Biochemist: The target is a cytoplasmic protein from Enterobacteriaceae, or possibly one domain of it.

Target sequence: MNQYLESFCDIFAEAIERYRFDVSATDEDTIVLAQKTYQLKFVMWREAVEVSFCELKTDNSVLVYNVRDFIITQMKDEDRAIPENAVQPGWSEVYKRNICSLYHFSNALKHRLPSMLKGNMDWLELYEKSEWYREPKYENRCI

Starting minibinder, 65 residues: DLEAFVAVYRVVKNLDLDEKEALYDALEERSEGDPEVARLFEIFKRLMGPRFYLPPGFAERLARR

Co-folded model of the target and the binder:
């Protein structure tokens, strides 16, 4: 049971429809936007949202790039705008903060890094040369 | 302060989630008795938190070694 799933689908509705992602909540803290050759993985941990681009390599493996910090460096101030009723007063402070982060990432991906949404690797060269680079890791495929 | 943000980021950038969890708990525990640790804990939470602003000049200072 993933407490973020309903809000996530609202926040990413345009991207899900436009790029035909399959949406899966793989556990209570993880949501994946899945395509045939790539995935975008979001992990809500405490006060943070981790974002990974997962390049599908084999039937059972993915190469995972942690791209959270890189995406943050591409954001502009206007990407931090969220709808006025995006958060509800009955939600916990941690939940509200993570919903805001998801809006910020949705806007940044749409406006600054559409290549990640499309699944092409045009962003990779800049990422690999940046101060935000982390060595990618092979992981077992969640879905 | 920019220098403190850069120093904390260099420590945390390569930690996995288990390591970040351990660091969070350690900083939280020690912050009650030490104002300098409390300052580091707030910096850590800002770097990890939903308002993930990088302070002006952060990238330039991070690139300097």
């Amino acid at each position: 049971m993933n407490q973020y799933l309903e809000s996530f689908c609202d926040i990413f509705a345009e991207a899900i429809e436009r790029y035909r992602f399959d949406v899966s909540a793989t556990d209570e803290d993880t949501i994946v936007l899945a395509q045939k050759t790539y995935q975008l993985k979001f992990v809500m941990w405490r006060e943070a949202v981790e974002v990974s681009f997962c390049e599908l390599k084999t039937d059972n493996s993915v190469l995972v790039y942690n791209v959270r910090d890189f995406i943050i460096t591409q954001m502009k101030d206007e990407d931090r705008a969220i709808p006025e009723n995006a958060v509800q007063p009955g939600w916990s402070e941690v939940y509200k903060r993570n919903i805001c982060s998801l809006y910020h990432f949705s806007n940044a991906l749409k406006h600054r890094l559409p290549s990640m949404l499309k699944g092409n690797m045009d962003w990779l060269e800049l990422y690999e040369k940046s101060e935000w680079y982390r060595e990618p890791k092979y992981e077992n495929r969640c879905i | 302060d920019l220098e403190a943000f850069v120093a904390v980021y260099r420590v945390v950038k390569n930690l996995d989630l288990d390591e970040k969890e351990a660091l969070y708990d350690a900083l939280e525990e020690r912050s009650e008795g030490d104002p300098e640790v409390a300052r580091l804990f707030e910096i850590f939470k800002r770097l990890m938190g939903p308002r993930f602003y990088l302070p002006p000049g952060f990238a330039e200072r991070l690139a300097r070694r």

What is the site like?

Structural biologist: It mixes nonpolar target residues, such as W45, I72 and W132, with charged ones, including R46, E50, R68, D69, D77, R80 and R134. All structures and binding effects here are computed, not measured.

Biochemist: The first trial is D25Y, in the binder's second helix. What happens?

Structural biologist: It is predicted to diminish binding. D25 forms a salt bridge with target R46, which a neutral tyrosine cannot replace. That may be the cost, but the variant cannot be placed reliably, so its contacts are unknown.

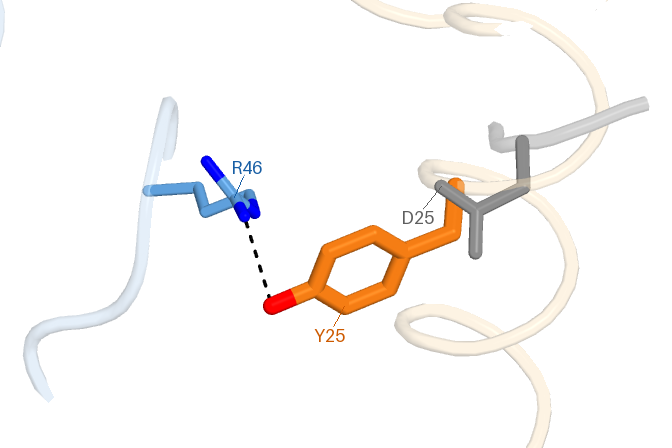
D25Y beside target R46, with the old side chain gray, the new one orange and target residues blue. Each close-up shows one of several predicted models, with close polar atoms joined by dashes; the text counts only contacts that most of the models share.

Biochemist: What about L47K, in the third helix?

Structural biologist: The calculation disfavors it. L47 hydrogen-bonds to target R68 through its backbone, which lysine could also do. With no dependable model of the variant complex, the contacts don't explain the result.

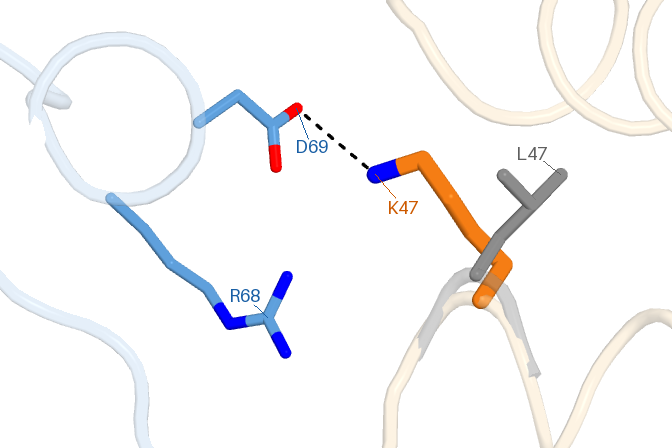
L47K with target R68 and D69.

Biochemist: And L54F, in the loop after that helix?

Structural biologist: This edit is predicted to boost binding. Leucine rests against target W132, while phenylalanine also reaches D69, I72 and T73. The larger ring probably fills this patch better, although binder E21 loses a hydrogen bond to target W45. L54F is carried forward.

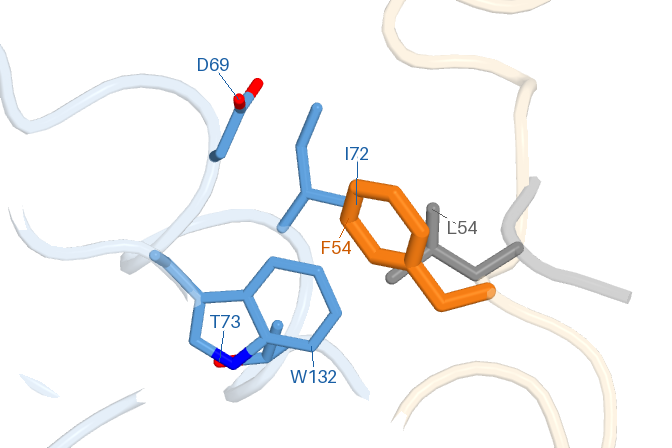
L54F with target D69, I72, T73 and W132.

Biochemist: On that background, how does K13Y in the first helix fare?

Structural biologist: It is predicted to be harmless, with no clear gain. Lysine hydrogen-bonds to the backbone of target E131 and, through its own backbone, to R134. Tyrosine instead bonds to the backbone of target Y133 and lies against R134. The exchange seems roughly even, and K13 stays.

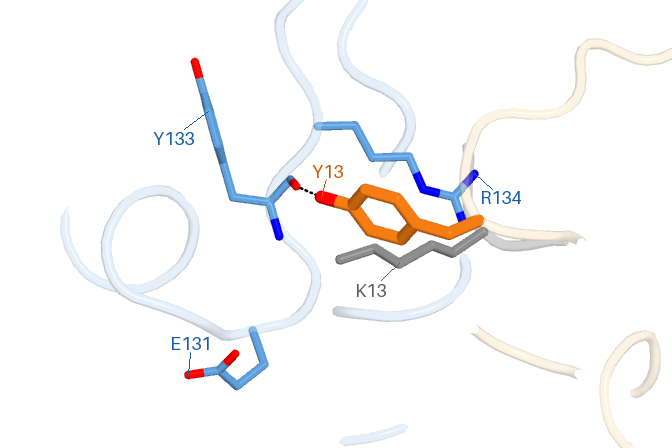
K13Y with target E131, Y133 and R134.

Biochemist: What does Y9F do in the same helix?

Structural biologist: It is predicted to be harmful. Both rings pack against target D69 and W132, but only tyrosine has a hydroxyl to hydrogen-bond with D69. That suggests the polar tip matters.

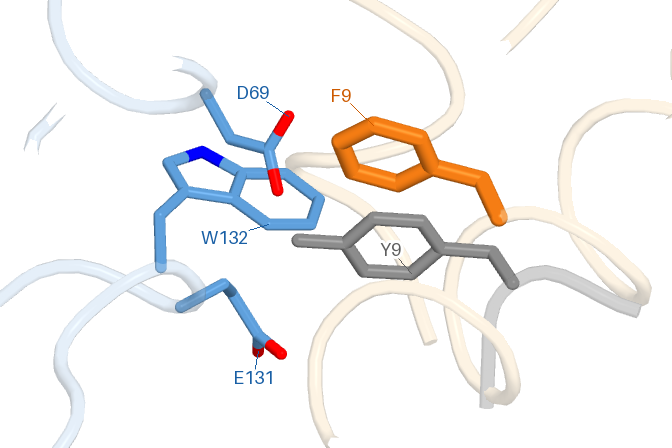
Y9F with target D69, E131 and W132.

Biochemist: How about L47E?

Structural biologist: It is strongly disfavored by the calculation. The variant's placement is too uncertain to tell whether the backbone bond to target R68 survives. Since either charge does poorly here, leucine may help support the binder's own fold.

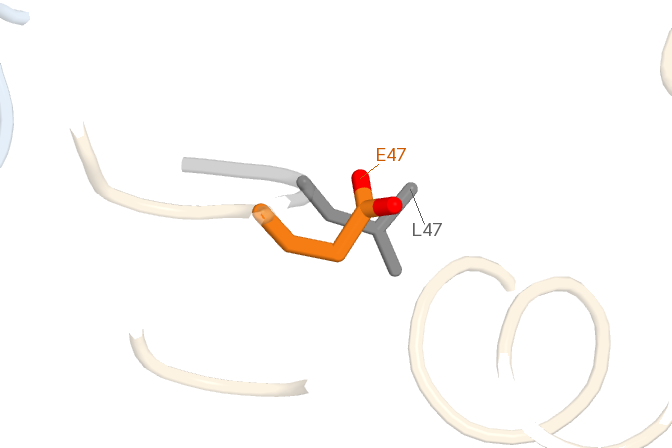
L47E, with no target residue near enough to draw.

Biochemist: And Y24L, in the second helix?

Structural biologist: That is predicted to diminish binding. Leucine preserves tyrosine's packing against target W45 and R46 but cannot make its hydrogen bond to target E47. Losing that bond is the likely cost, despite a new contact between binder L17 and target V43.

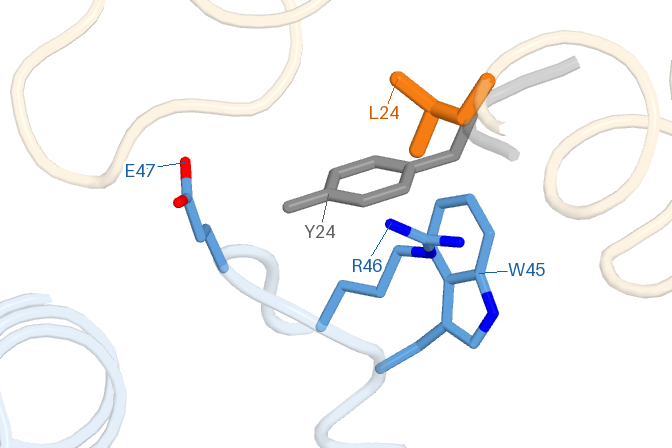
Y24L with target W45, R46 and E47.

Biochemist: What happens with E21N, a turn away?

Structural biologist: Predicted binding is about the same. Both side chains lie against target W45, and asparagine adds a hydrogen bond to target R46. Giving up a negative charge near that arginine may offset the new bond. E21 stays.

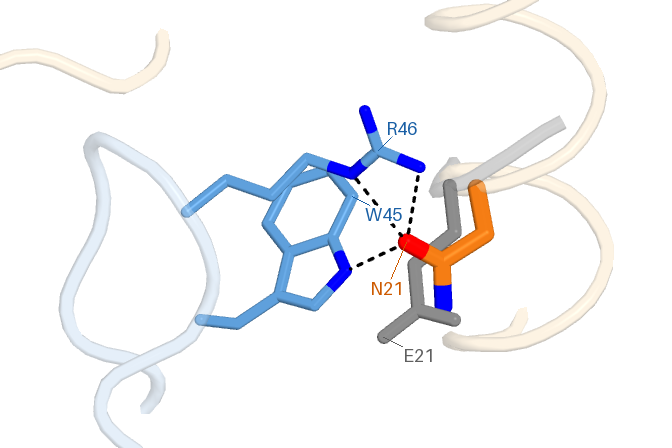
E21N with target W45 and R46.

Biochemist: And P50V, in the loop after the third helix?

Structural biologist: The calculation neither favors nor disfavors it. Proline sits against target S101, whereas valine only grazes target R68 and I72. Binder E21 regains its hydrogen bond to target W45, perhaps compensating. The edit is not kept.

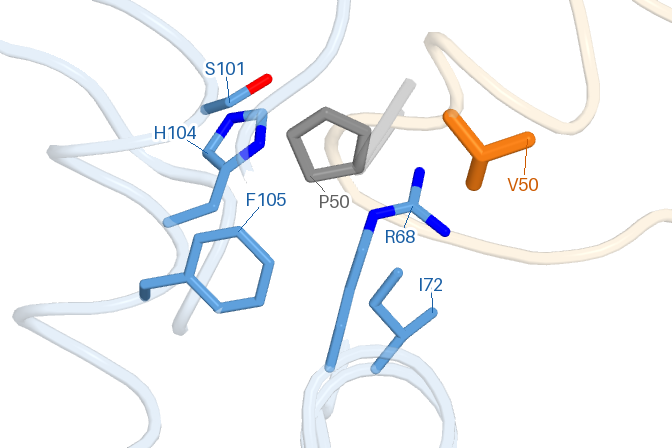
P50V with target R68, I72, S101, H104 and F105.

Biochemist: What about L15D, between the first two helices?

Structural biologist: It is predicted to be very harmful. L15 makes a backbone hydrogen bond to target R134, and no trustworthy arrangement emerges for the variant. Replacing a hydrophobic side chain with a charge might unsettle this loop, but the contacts don't establish that.

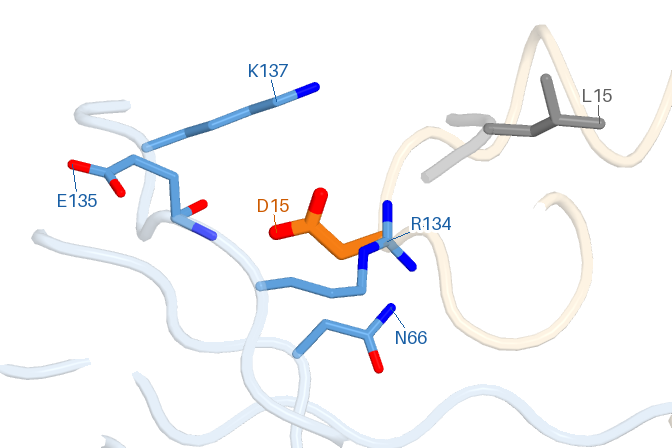
L15D, overlaid on the earlier design's pose, with target N66, R134, E135 and K137.

Biochemist: How does Y9I fare?

Structural biologist: The calculation disfavors it. Isoleucine still touches target W132 but loses both the packing and the hydrogen bond with D69. Binder F54 also loses contact with that aspartate. Together with Y9F, this suggests that hydrophobic bulk alone cannot replace tyrosine.

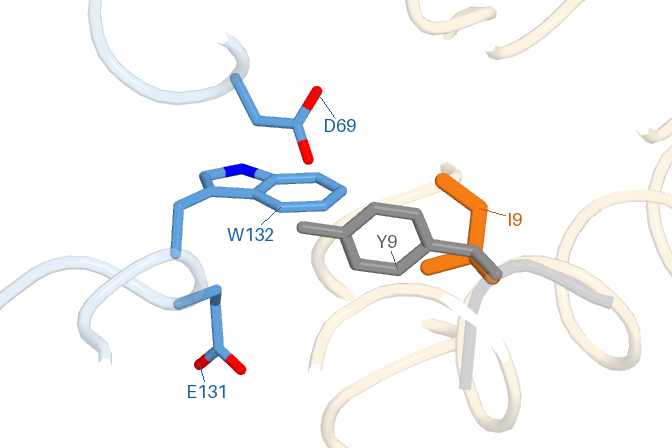
Y9I with target D69, E131 and W132.

Biochemist: And Y53R, next to binder F54?

Structural biologist: It is predicted to boost binding greatly. Tyrosine's hydrogen bond to target D77 becomes a salt bridge, and packing against target R80 remains. The charge pairing apparently outweighs any repulsion between the two arginines. Binder Y24 also gains packing against target E47. Y53R joins L54F in the best design so far.

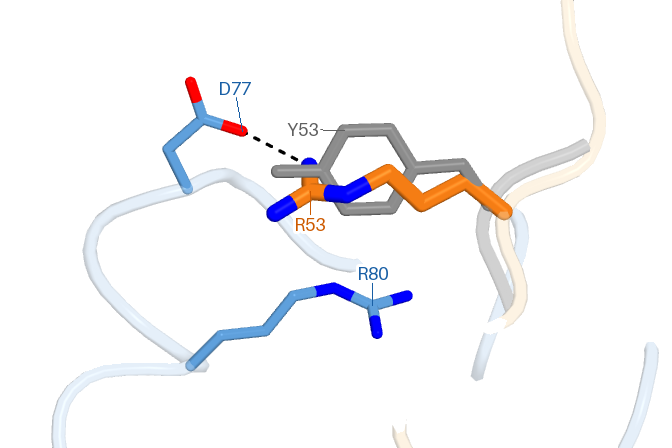
Y53R with target D77 and R80.

Biochemist: What does R51D do in the same loop?

Structural biologist: It is predicted to be helpful. Either residue only brushes target R80, so direct contact explains little, though an acid may suit that positive neighbor better. Elsewhere, the backbone of binder K45 gains a hydrogen bond to target R97, while binder K13 loses one to target Y133. R51D is carried forward too.

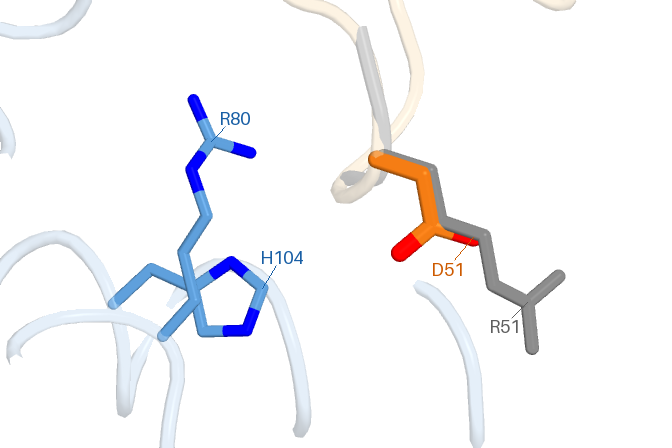
R51D with target R80 and H104.

Biochemist: How about K20F, in the second helix?

Structural biologist: That is predicted to diminish binding sharply. Both residues lean on target W45, but phenylalanine gives up the salt bridge to target E50, and binder L15, L17 and F44 lose contacts too. Lysine's charge seems valuable even with the positive target R134 nearby.

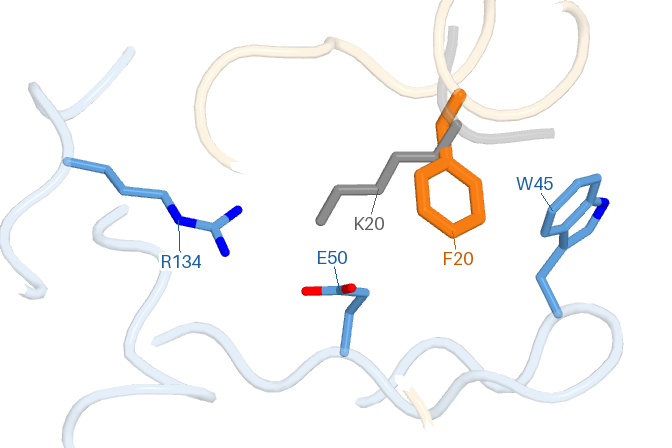
K20F with target W45, E50 and R134.

Biochemist: And G49D, just after the third helix?

Structural biologist: The calculation strongly disfavors it. Aspartate gains a salt bridge to target R97, but binder positions 47 and 49 both lose their backbone hydrogen bonds to target R68. Glycine probably permits a turn that presents the backbone to that arginine.

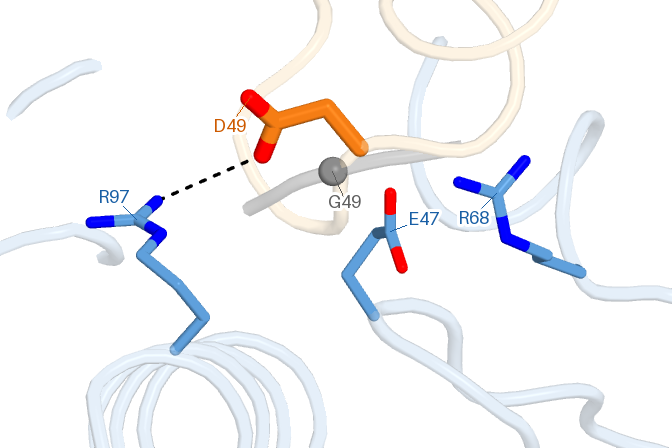
G49D with target E47, R68 and R97.

Biochemist: What about the neighboring edit M48S?

Structural biologist: It is predicted to be harmful. Methionine nestles against target W45 and A48. Serine keeps the backbone bond to target R68 but seems too short and polar to supply that packing. Binder G49 also loses its bond to R68.

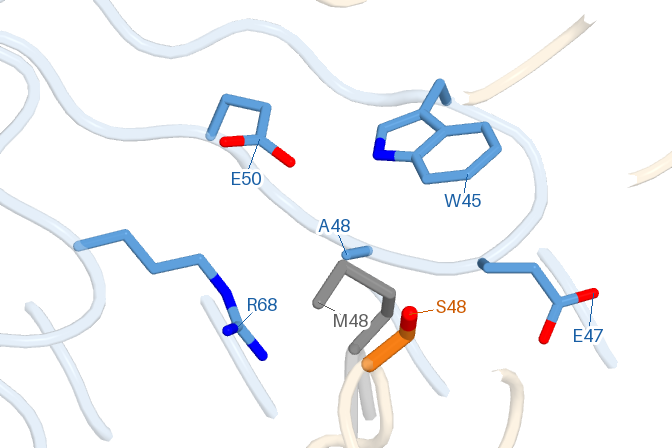
M48S with target W45, E47, A48, E50 and R68.

Biochemist: What comes of reversing a charge with E21K?

Structural biologist: It is predicted to diminish binding. Glutamate contacts target W45 and R46, while lysine keeps W45 and forms a salt bridge with target D29. Binder E28 also pairs with target R46, but binder L17, K20 and F44 all lose contact with W45, which may outweigh the gains.

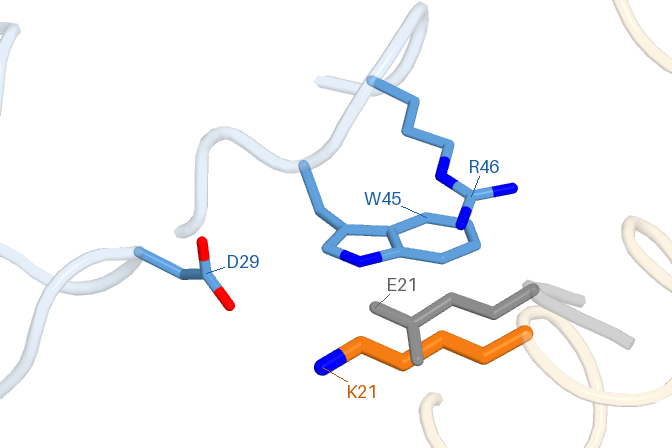
E21K with target D29, W45 and R46.

Biochemist: And F54Q?

Structural biologist: It is disfavored by the calculation. Glutamine retains contact with target W132 but loses D69, I72 and T73, and backbone bonds from binder K13 and G49 disappear. As with leucine, the likely shortfall is poorer coverage of the patch that phenylalanine spans.

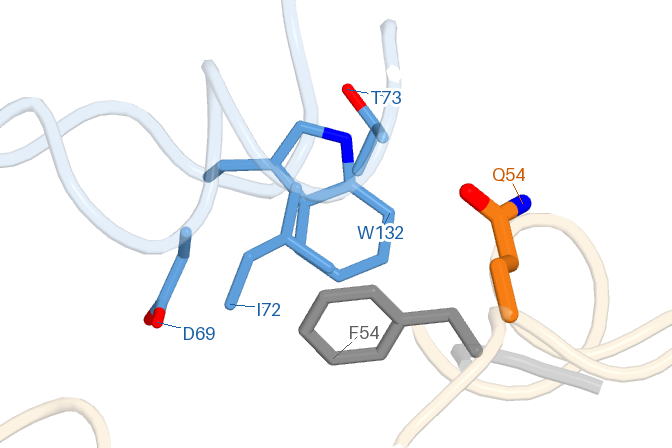
F54Q with target D69, I72, T73 and W132.

Biochemist: Which design comes out best overall?

Structural biologist: The one carrying R51D, Y53R and L54F. The calculation strongly favors it over the start, and its interface is predicted with confidence.

Final sequence: DLEAFVAVYRVVKNLDLDEKEALYDALEERSEGDPEVARLFEIFKRLMGPDFRFPPGFAERLARR

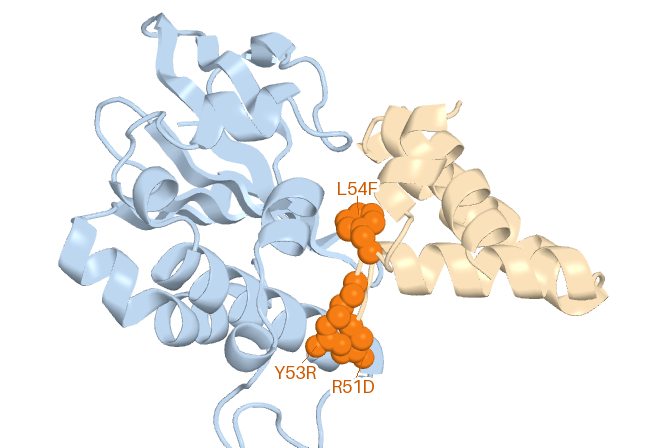
The final complex, with the target pale blue, the binder pale orange and side chains that differ from the start as orange spheres.

Biochemist: So what does this target want from a binder?

Structural biologist: In the binder's loop, the predictions favor an aromatic ring at 54 spanning target D69, I72, T73 and W132, arginine at 53 pairing with target D77, and aspartate over arginine at 51, near target R80. They also favor keeping glycine at 49, where the backbone meets target R68.

In the binder's helices, they favor tyrosines at 9 and 24, hydrogen-bonding to target D69 and E47, and K20 and D25, pairing with target E50 and R46. A long nonpolar side chain at binder position 48 suits target W45.

The binder tolerates K13Y, E21N and P50V without predicted gain. The predictions argue against charging binder L47, putting an acid at 15 or lysine at 21, and gaining a salt bridge at the expense of packing around target W45 or the backbone bonds to target R68.